Interviewer: The target is small, acid-soluble spore protein I from Paenibacillaceae, or possibly one domain of it. Its sequence is: MNTIDLRQAIITRVKDKSNEELTDIIQDSIGSDERALPGLGVLFEMIWQDSSASDQSRMVNSLHQHLHTDSGAPESGLGHS

The starting binder is an antibody Fv: VH: QVQLQQSGGGLVQPGGSMKIFCAASGFPRKLPNMDWVRQSPEKGLEWVAEIFNYLGENETYYAESVKGRFTITRDDSKSRMSLQMNSLRAEDTGIYYCSGSKFNNSYWGQGTTVTVSS VL: DIQLTQTPLSLPVSLGDQASISCRSSQSINPFVIGSGLHWYLQKPGQSPKLLIYKFSNRASGVPDRFSGSGSGTDFTLKISSVEAEDLGVYFCSQTQGLPTFGGGTKLEIK

The predicted pose of the binder on its target:
């Protein structure tokens, strides 16, 4: 019986998607059922592995800022900050 | 504001078929995870089916009591979910609710009655 | 399938009373299983169910502080600290560890 490789199964599901389709997939996964979280995790892992140290630092800074600035301050709209 | 509006339903004979619909408004892009839940005096609330978009493809799940007879589908271009019900039985009688969830918010349609009777 | 048993079936109260509703599951509900949870809904007469509590103790958006959920393992409780007229109706517990199931309901009604 073959063992299912979750990482490879997720990669296979998205490998032929365009940048627009990958954007849609990520956006549709935000706030979705928890079953979407492993997929987001594998996508983030691939992005991280292909990112420069500078880009990685920016991603971590953004995460840290999100974790420390969102209490009670609603944000809305597209990219206007 | 998210709203779920249901349509279809009514009276059908045993062995017959019926399709019911759930139209969503207020979701900016695509439907969230969507479910059908039915309610009857005999069985109370009973989960029926789920459709869930996972990494660009729809996954469907069914209660054992309806598997092979019911088909859940969605059409994101119309913001609509459907339940095709075939080989209907008296025990399928009830009020059918569509339900969706996003960011731990829960949205329910108003319910539609399906009556399976001779 | 995980069965949920609610008690009591009917709970008569006066406005301002504290109310307590029990839900017992046939199997332990493990909070570390992805998607798992024990949830509470209110259905008012003629309306569809409305989510009150998700994943054991989290209040849904817009749900007043007088509602609280607690419990673990197989025993869960919904409490209403001071019942108001808008709280009357039927309360259901629900689980999502396995295929979703619902309790039989508890009717909260005026004495």
């Amino acid at each position: 019986m073959n063992t299912i490789d979750l990482r490879q199964a997720i990669i296979t599901r998205v490998k032929d998607k365009s940048n627009e389709e990958l954007t849609d997939i990520i956006q549709d996964s935000i706030g979705s059922d928890e079953r979407a979280l492993p997929g987001l995790g594998v996508l983030f892992e691939m992005i991280w592995q292909d990112s420069s140290a500078s880009d990685q630092s920016r991603m971590v800074n953004s995460l840290h800022q999100h974790l420390h600035t969102d209490s009670g301050a609603p944000e809305s709209g597209l990219g206007h900050s | 504001q998210v709203q779920l509006q249901q349509s279809g339903g009514g009276l059908v004979q045993p062995g017959g078929s019926m399709k019911i619909f759930c139209a969503a408004s207020g979701f900016p892009r695509k439907l969230p995870n969507m479910d059908w839940v039915r309610q009857s005096p005999e069985k109370g609330l009973e989960w029926v089916a789920e459709i869930f978009n996972y990494l660009g493809e729809n996954e469907t799940y069914y209660a054992e009591s309806v598997k092979g007879r019911f088909t859940i589908t969605r059409d994101d271009s119309k913001s609509r979910m459907s339940l095709q019900m075939n080989s209907l039985r008296a025990e399928d009688t009830g009020i059918y609710y569509c339900s969706g969830s996003k960011f731990n918010n829960s949205y329910w349609g108003q319910g539609t009655t399906v009556t399976v009777s001779s | 399938d995980i069965q949920l048993t609610q008690t009591p079936l009917s709970l008569p109260v006066s406005l301002g009373d504290q109310a307590s509703i029990s839900c017992r599951s046939s199997q332990s509900i493990n909070p570390f299983v992805i998607g798992s949870g024990l949830h509470w809904y209110l259905q008012k007469p003629g309306q569809s169910p409305k989510l009150l509590i998700y994943k054991f103790s989290n209040r849904a958006s817009g749900v007043p502080d007088r509602f609280s959920g607690s419990g673990s393992g197989t025993d869960f409780t919904l409490k209403i600290s001071s019942v108001e007229a808008e709280d009357l109706g039927v309360y259901f517990c629900s689980q999502t560890q396995g295929l979703p199931t619902f309790g039989g309901g508890t009717k909260l009604e005026i004495k």

Where is the site?

Designer: It spans helices and a loop from Ile30 to Asp33, combining hydrophobic residues such as Ile10 with charged ones such as Arg13, Asp28 and Arg35. Antibody residues carry HC or LC for heavy or light chain, numbered sequentially along each; unprefixed residues are the target's. All structures and effects come from prediction and may not reflect real binding.

Interviewer: Each variant is compared with the template, the best design so far. What does HC Leu55→Ile + HC Ser101→Tyr + HC Lys102→Arg do?

Designer: Predicted binding is improved, so this becomes the template. In CDR-H2, HC Ile55 keeps Ile10 and Gly39 but trades Arg13 and Ile25 for Leu40 and Leu43. In CDR-H3, HC Tyr101 rests against Asp33, where serine had no lasting contact, and HC Arg102 moves one hydrogen bond from the backbone of Asp28 to that of Gln27. This variant cannot apportion the credit.

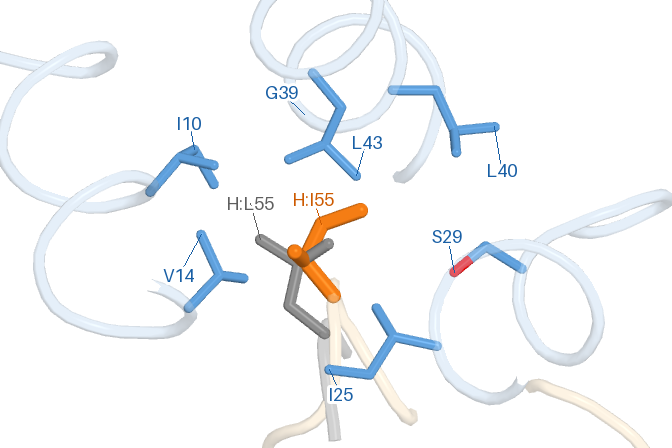
HC Leu55→Ile near Ile10, Gly39, Leu40 and Leu43, with the old side chain gray, the new one orange and target residues blue. Only one of the repeated predictions is pictured each time, with dashes for its possible hydrogen bonds; the text follows the consensus of the predictions, so the two can differ.

Interviewer: What about HC Phe52→His + HC Glu57→Asp + HC Tyr101→Gly?

Designer: Predicted binding is sharply reduced, and the model cannot place the antibody reliably. The template has HC Phe52 against Arg35 and Ala36, HC Glu57 in a salt bridge with Arg13, and HC Tyr101 on Asp33. All three replacements are smaller, and any could be responsible.

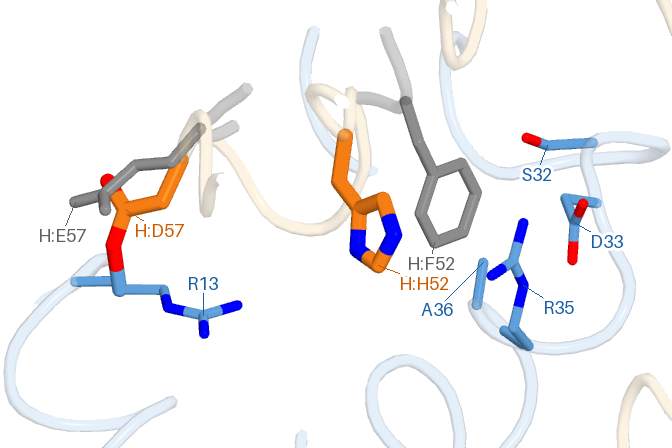
HC Phe52→His + HC Glu57→Asp, with Arg13, Arg35 and Ala36.

Interviewer: And HC Phe52→Ser alone?

Designer: That greatly reduces predicted binding. Serine holds no lasting target contact, and nearby HC Tyr54 stops packing against Gly39. The ring probably supplies a broad surface for Ala36 and the aliphatic stretch of Arg35 that serine cannot match.

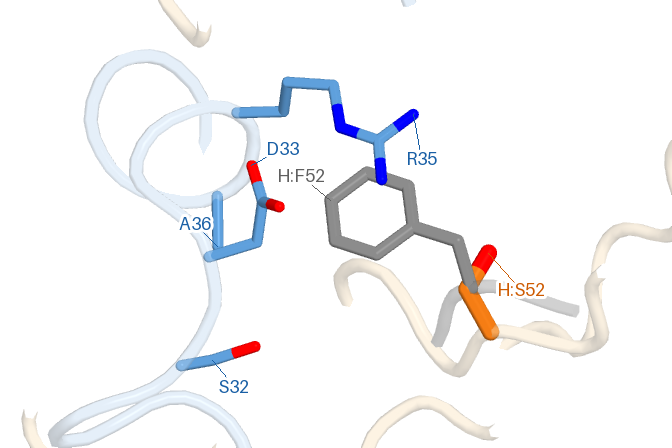
HC Phe52→Ser beside Asp33, Arg35 and Ala36.

Interviewer: How does HC Phe52→Gln fare?

Designer: Predicted binding is again much reduced, with no dependable arrangement of the complex. Glutamine is longer than serine, but its flexible, polar side chain seems a poor substitute for a ring against Arg35 and Ala36.

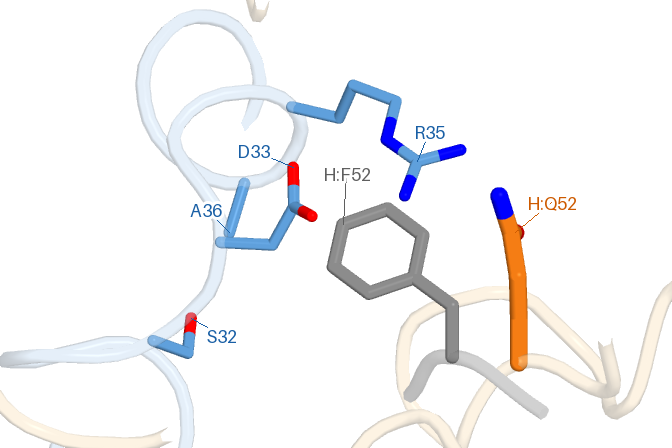
HC Phe52→Gln beside Asp33, Arg35 and Ala36.

Interviewer: And HC Phe52→Tyr?

Designer: Predicted binding is reduced, though less severely. The ring keeps Arg35 but exchanges Ala36 for Asp33, while HC Tyr54 loses both its packing and its hydrogen bond at Gly39. The added hydroxyl may disturb how the loop sits.

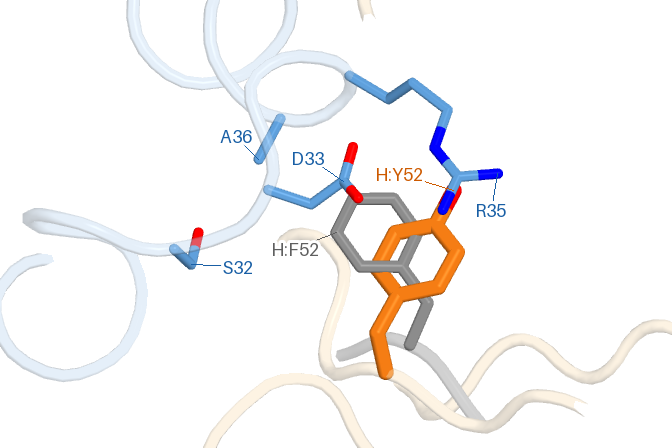
HC Phe52→Tyr with Ser32, Asp33, Arg35 and Ala36.

Interviewer: What happens with HC Gly56→Ile + HC Glu59→Trp + HC Phe103→Trp?

Designer: Predicted binding is heavily reduced, and no trustworthy placement emerges. In the template, HC Gly56 grazes Ile25, HC Glu59 pairs with Arg13, and HC Phe103 lies against Ile30 and Gly31. Added bulk or the lost charge could be to blame.

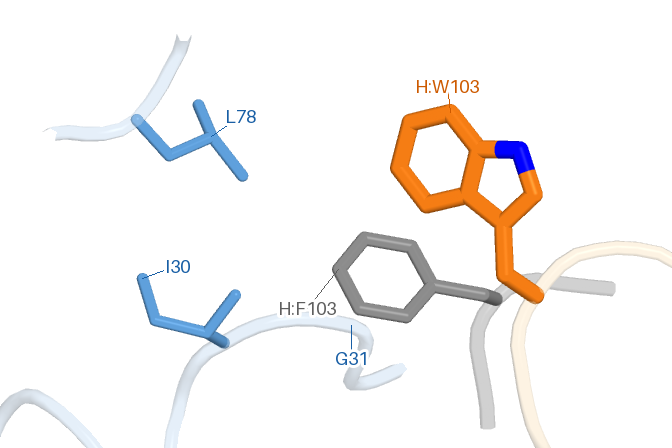
HC Phe103→Trp near Ile30, Gly31 and Leu78, with the variant overlaid on the template's pose.

Interviewer: What about HC Pro32→Ser, in CDR-H1?

Designer: This improves predicted binding and is carried forward. Proline rested on the target's Ser32, whereas the new serine hydrogen-bonds to the Asp28 backbone. LC Ile34 gains Pro38, although HC Arg102 loses its contacts with Gln27, Ile30 and Gly31. Removing proline's backbone constraint may help the loop settle.

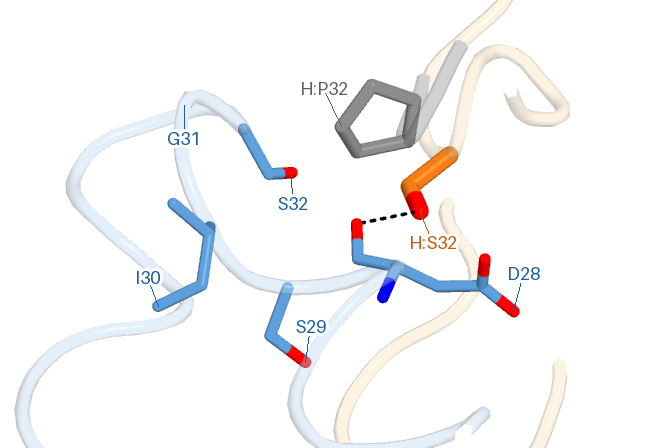
HC Pro32→Ser beside the target's Asp28, Ser29 and Ser32.

Interviewer: And HC Arg29→Tyr + HC Gly56→Arg + LC Gly35→Arg?

Designer: The result is a large reduction in predicted binding, with the antibody's position uncertain. Tyrosine cannot reproduce the salt bridges from HC Arg29 to Asp24 and Asp28. Arginines might also crowd the spots where HC Gly56 brushes Ile25 and the LC Gly35 backbone bonds to Glu34. These effects cannot be separated.

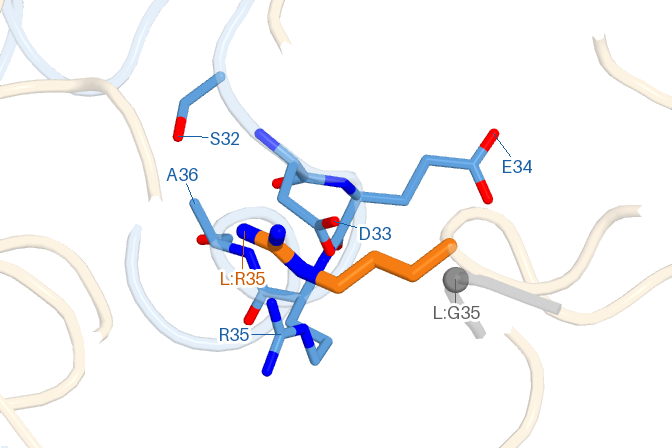
LC Gly35→Arg near Asp33, Glu34 and Arg35, with the variant overlaid on the template's pose.

Interviewer: What does the reversion HC Ile55→Leu do?

Designer: It reduces predicted binding. Leucine reaches Arg13, Val14 and Ile25 but gives up Leu40 and Leu43. HC Glu57 switches its salt bridge from Arg13 to Lys17, and HC Phe52 and HC Tyr54 lose Ala36 and Ile10, respectively. Both side chains are hydrophobic and equally large, so isoleucine's branching near the backbone probably fits this patch better.

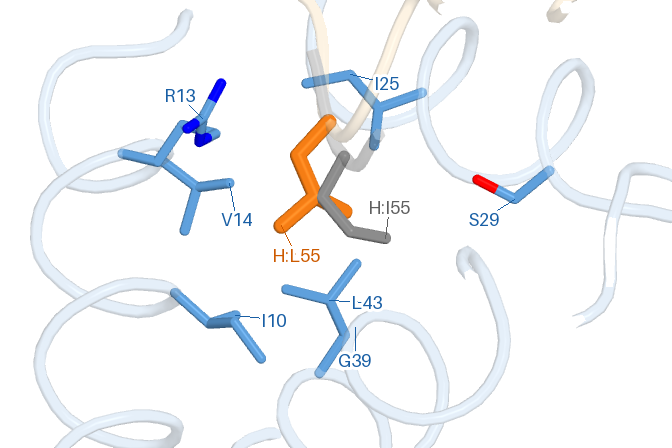
HC Ile55→Leu among Ile10, Arg13, Val14, Ile25, Gly39 and Leu43.

Interviewer: How about HC Ser32→Ala + HC Tyr54→Ile + LC Ile34→Val?

Designer: Together they reduce predicted binding. Alanine drops the hydrogen bond to Asp28, and valine falls short of Pro38. HC Tyr54 lay across Ile10, Arg13, Arg35, Ala36 and Gly39, whereas isoleucine keeps only a bond from its backbone to Arg13. That looks the biggest loss, but it is not isolated here.

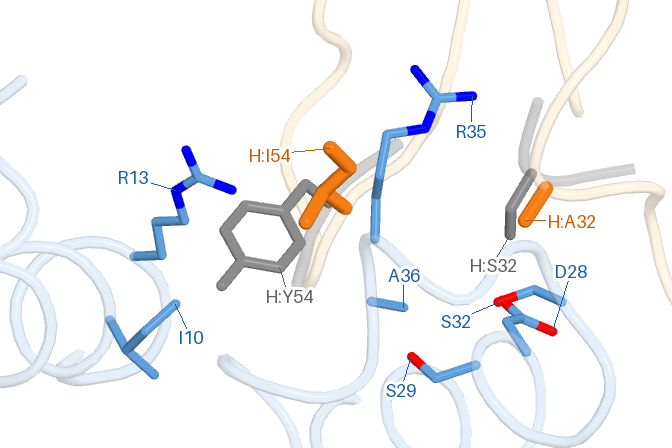
HC Tyr54→Ile + HC Ser32→Ala, with Ile10, Arg13, Asp28, Arg35 and Ala36.

Interviewer: And HC Tyr54→Asp by itself?

Designer: Predicted binding is reduced, and the antibody shifts. Aspartate adds a salt bridge with Arg13 but loses the ring's packing and the hydrogen bond to the Gly39 backbone. A charge pair apparently cannot repay the loss of that broad coverage.

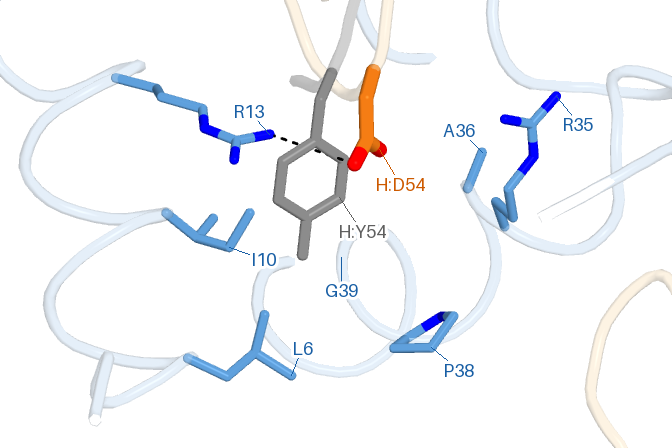
HC Tyr54→Asp near Ile10, Arg13, Arg35, Ala36 and Gly39.

Interviewer: What about HC Ser32→Ile?

Designer: Predicted binding is essentially unchanged, and the template keeps serine. Isoleucine replaces the hydrogen bond with packing against the target's Asp28, Ser29 and Ser32, while HC Arg102 regains its bonds to the Gln27 and Ile30 backbones. Serine's own hydrogen bond therefore seems replaceable.

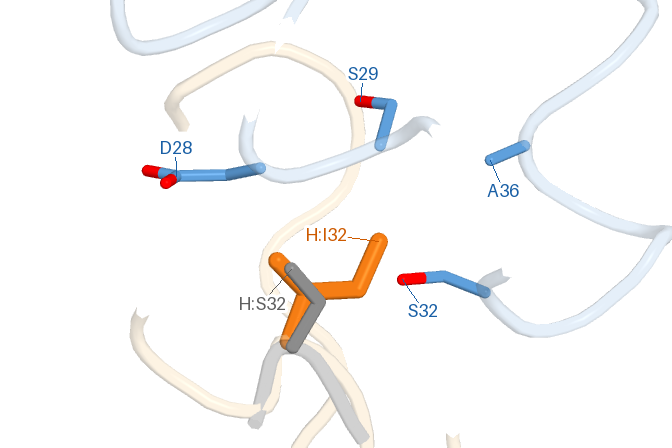
HC Ser32→Ile beside the target's Asp28, Ser29 and Ser32.

Interviewer: And HC Asn33→Pro?

Designer: Predicted binding is improved, making this the template. Asparagine only skimmed the target's Ser32 and Asp33, but proline sits against Asp33. The antibody shifts: HC Ser32 trades its Asp28 bond for one from its backbone to the target's Ser32, which HC Tyr101 now also touches, and HC Ile55 leaves Leu40. Proline may hold the loop in a shape that suits this stretch.

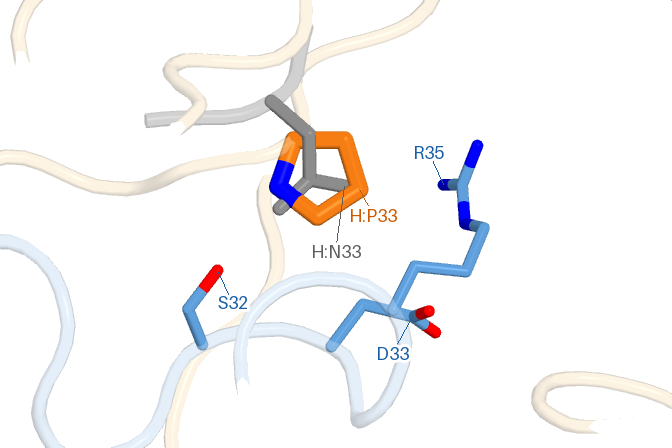
HC Asn33→Pro facing the target's Ser32, Asp33 and Arg35.

Interviewer: What comes of LC Val33→Asp, in CDR-L1?

Designer: It leaves predicted binding about the same and is not kept. Valine had no persistent contact, and aspartate only brushes Glu34, though the antibody moves. This position is probably too peripheral for the like charges to matter much.

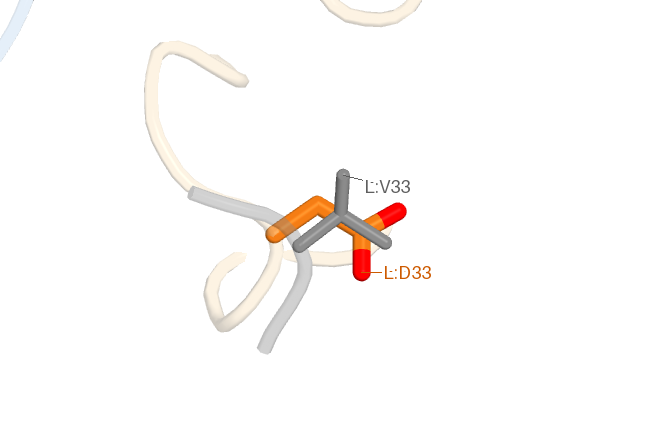
LC Val33→Asp, with no target residue close enough to be drawn.

Interviewer: And HC Phe52→Trp?

Designer: Here predicted binding is reduced. Tryptophan retains Arg35 and Ala36 and adds Asp33, but the antibody shifts and HC Ser32 loses its bond to the target's Ser32. As with tyrosine, a larger aromatic side chain seems to unsettle its neighbors.

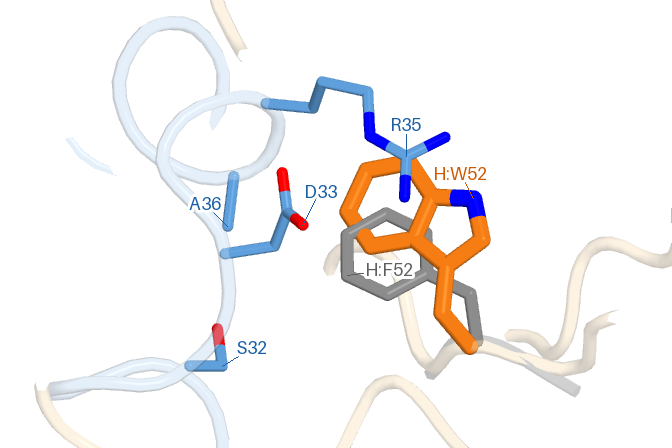
HC Phe52→Trp beside Asp33, Arg35 and Ala36.

Interviewer: What does HC Glu50→Pro do?

Designer: It reduces predicted binding steeply. The salt bridge with Arg35 disappears, and proline makes no lasting contact. As the antibody shifts, HC Arg29 loses its hydrogen bond to Gln27 and its salt bridge with Asp28. Both the missing charge and a distorted backbone could contribute.

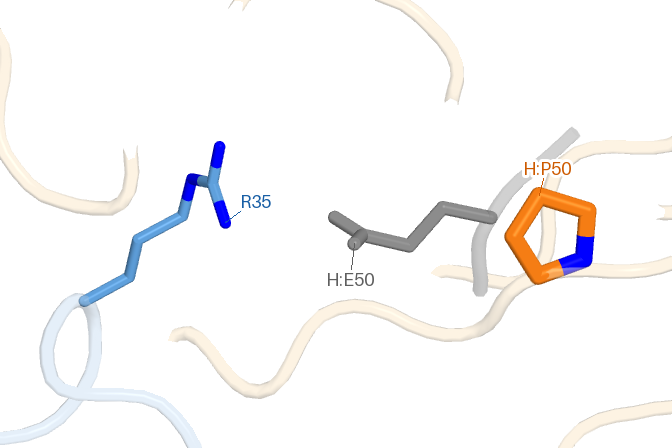
HC Glu50→Pro with Arg35.

Interviewer: Which design comes out best overall?

Designer: The one carrying HC Pro32→Ser + HC Asn33→Pro + HC Leu55→Ile + HC Ser101→Tyr + HC Lys102→Arg. Its predicted binding is greatly improved over the start, and its interface is modelled with confidence. Its sequence is: VH: QVQLQQSGGGLVQPGGSMKIFCAASGFPRKLSPMDWVRQSPEKGLEWVAEIFNYIGENETYYAESVKGRFTITRDDSKSRMSLQMNSLRAEDTGIYYCSGYRFNNSYWGQGTTVTVSS VL: DIQLTQTPLSLPVSLGDQASISCRSSQSINPFVIGSGLHWYLQKPGQSPKLLIYKFSNRASGVPDRFSGSGSGTDFTLKISSVEAEDLGVYFCSQTQGLPTFGGGTKLEIK

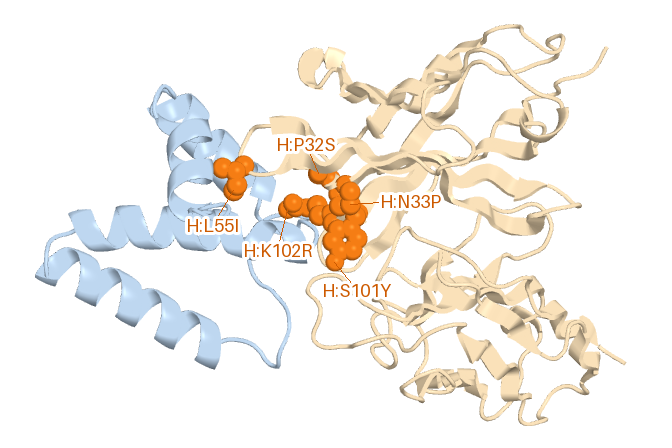
The whole final complex, with the target pale blue, the binder pale orange and side chains that differ from the start as orange spheres.

Interviewer: So what does this target want from a binder?

Designer: The predictions favor a closely fitted CDR-H2: phenylalanine at HC 52 against Arg35 and Ala36, tyrosine at HC 54 spanning Ile10 to Gly39, and isoleucine at HC 55 reaching Leu43. In CDR-H1 they favor proline at HC 33 against Asp33, preceded by serine or isoleucine. HC Tyr101, HC Arg102 and HC Phe103 cover the target's loop, while LC Ile34 and LC Gly35 meet Glu34, though none is tested alone.

Complementary charges complete the modelled interface. HC Glu50 meets Arg35, HC Glu57 and HC Glu59 meet Arg13, HC Arg29 and HC Lys30 meet Asp28, and LC Lys55 meets Glu34. Of these, only HC Glu50 is changed in isolation.

The predictions argue against proline at HC 32 or HC 50, polar or larger replacements for HC Phe52, leucine at HC 55, and giving up the HC Tyr54 ring for a salt bridge.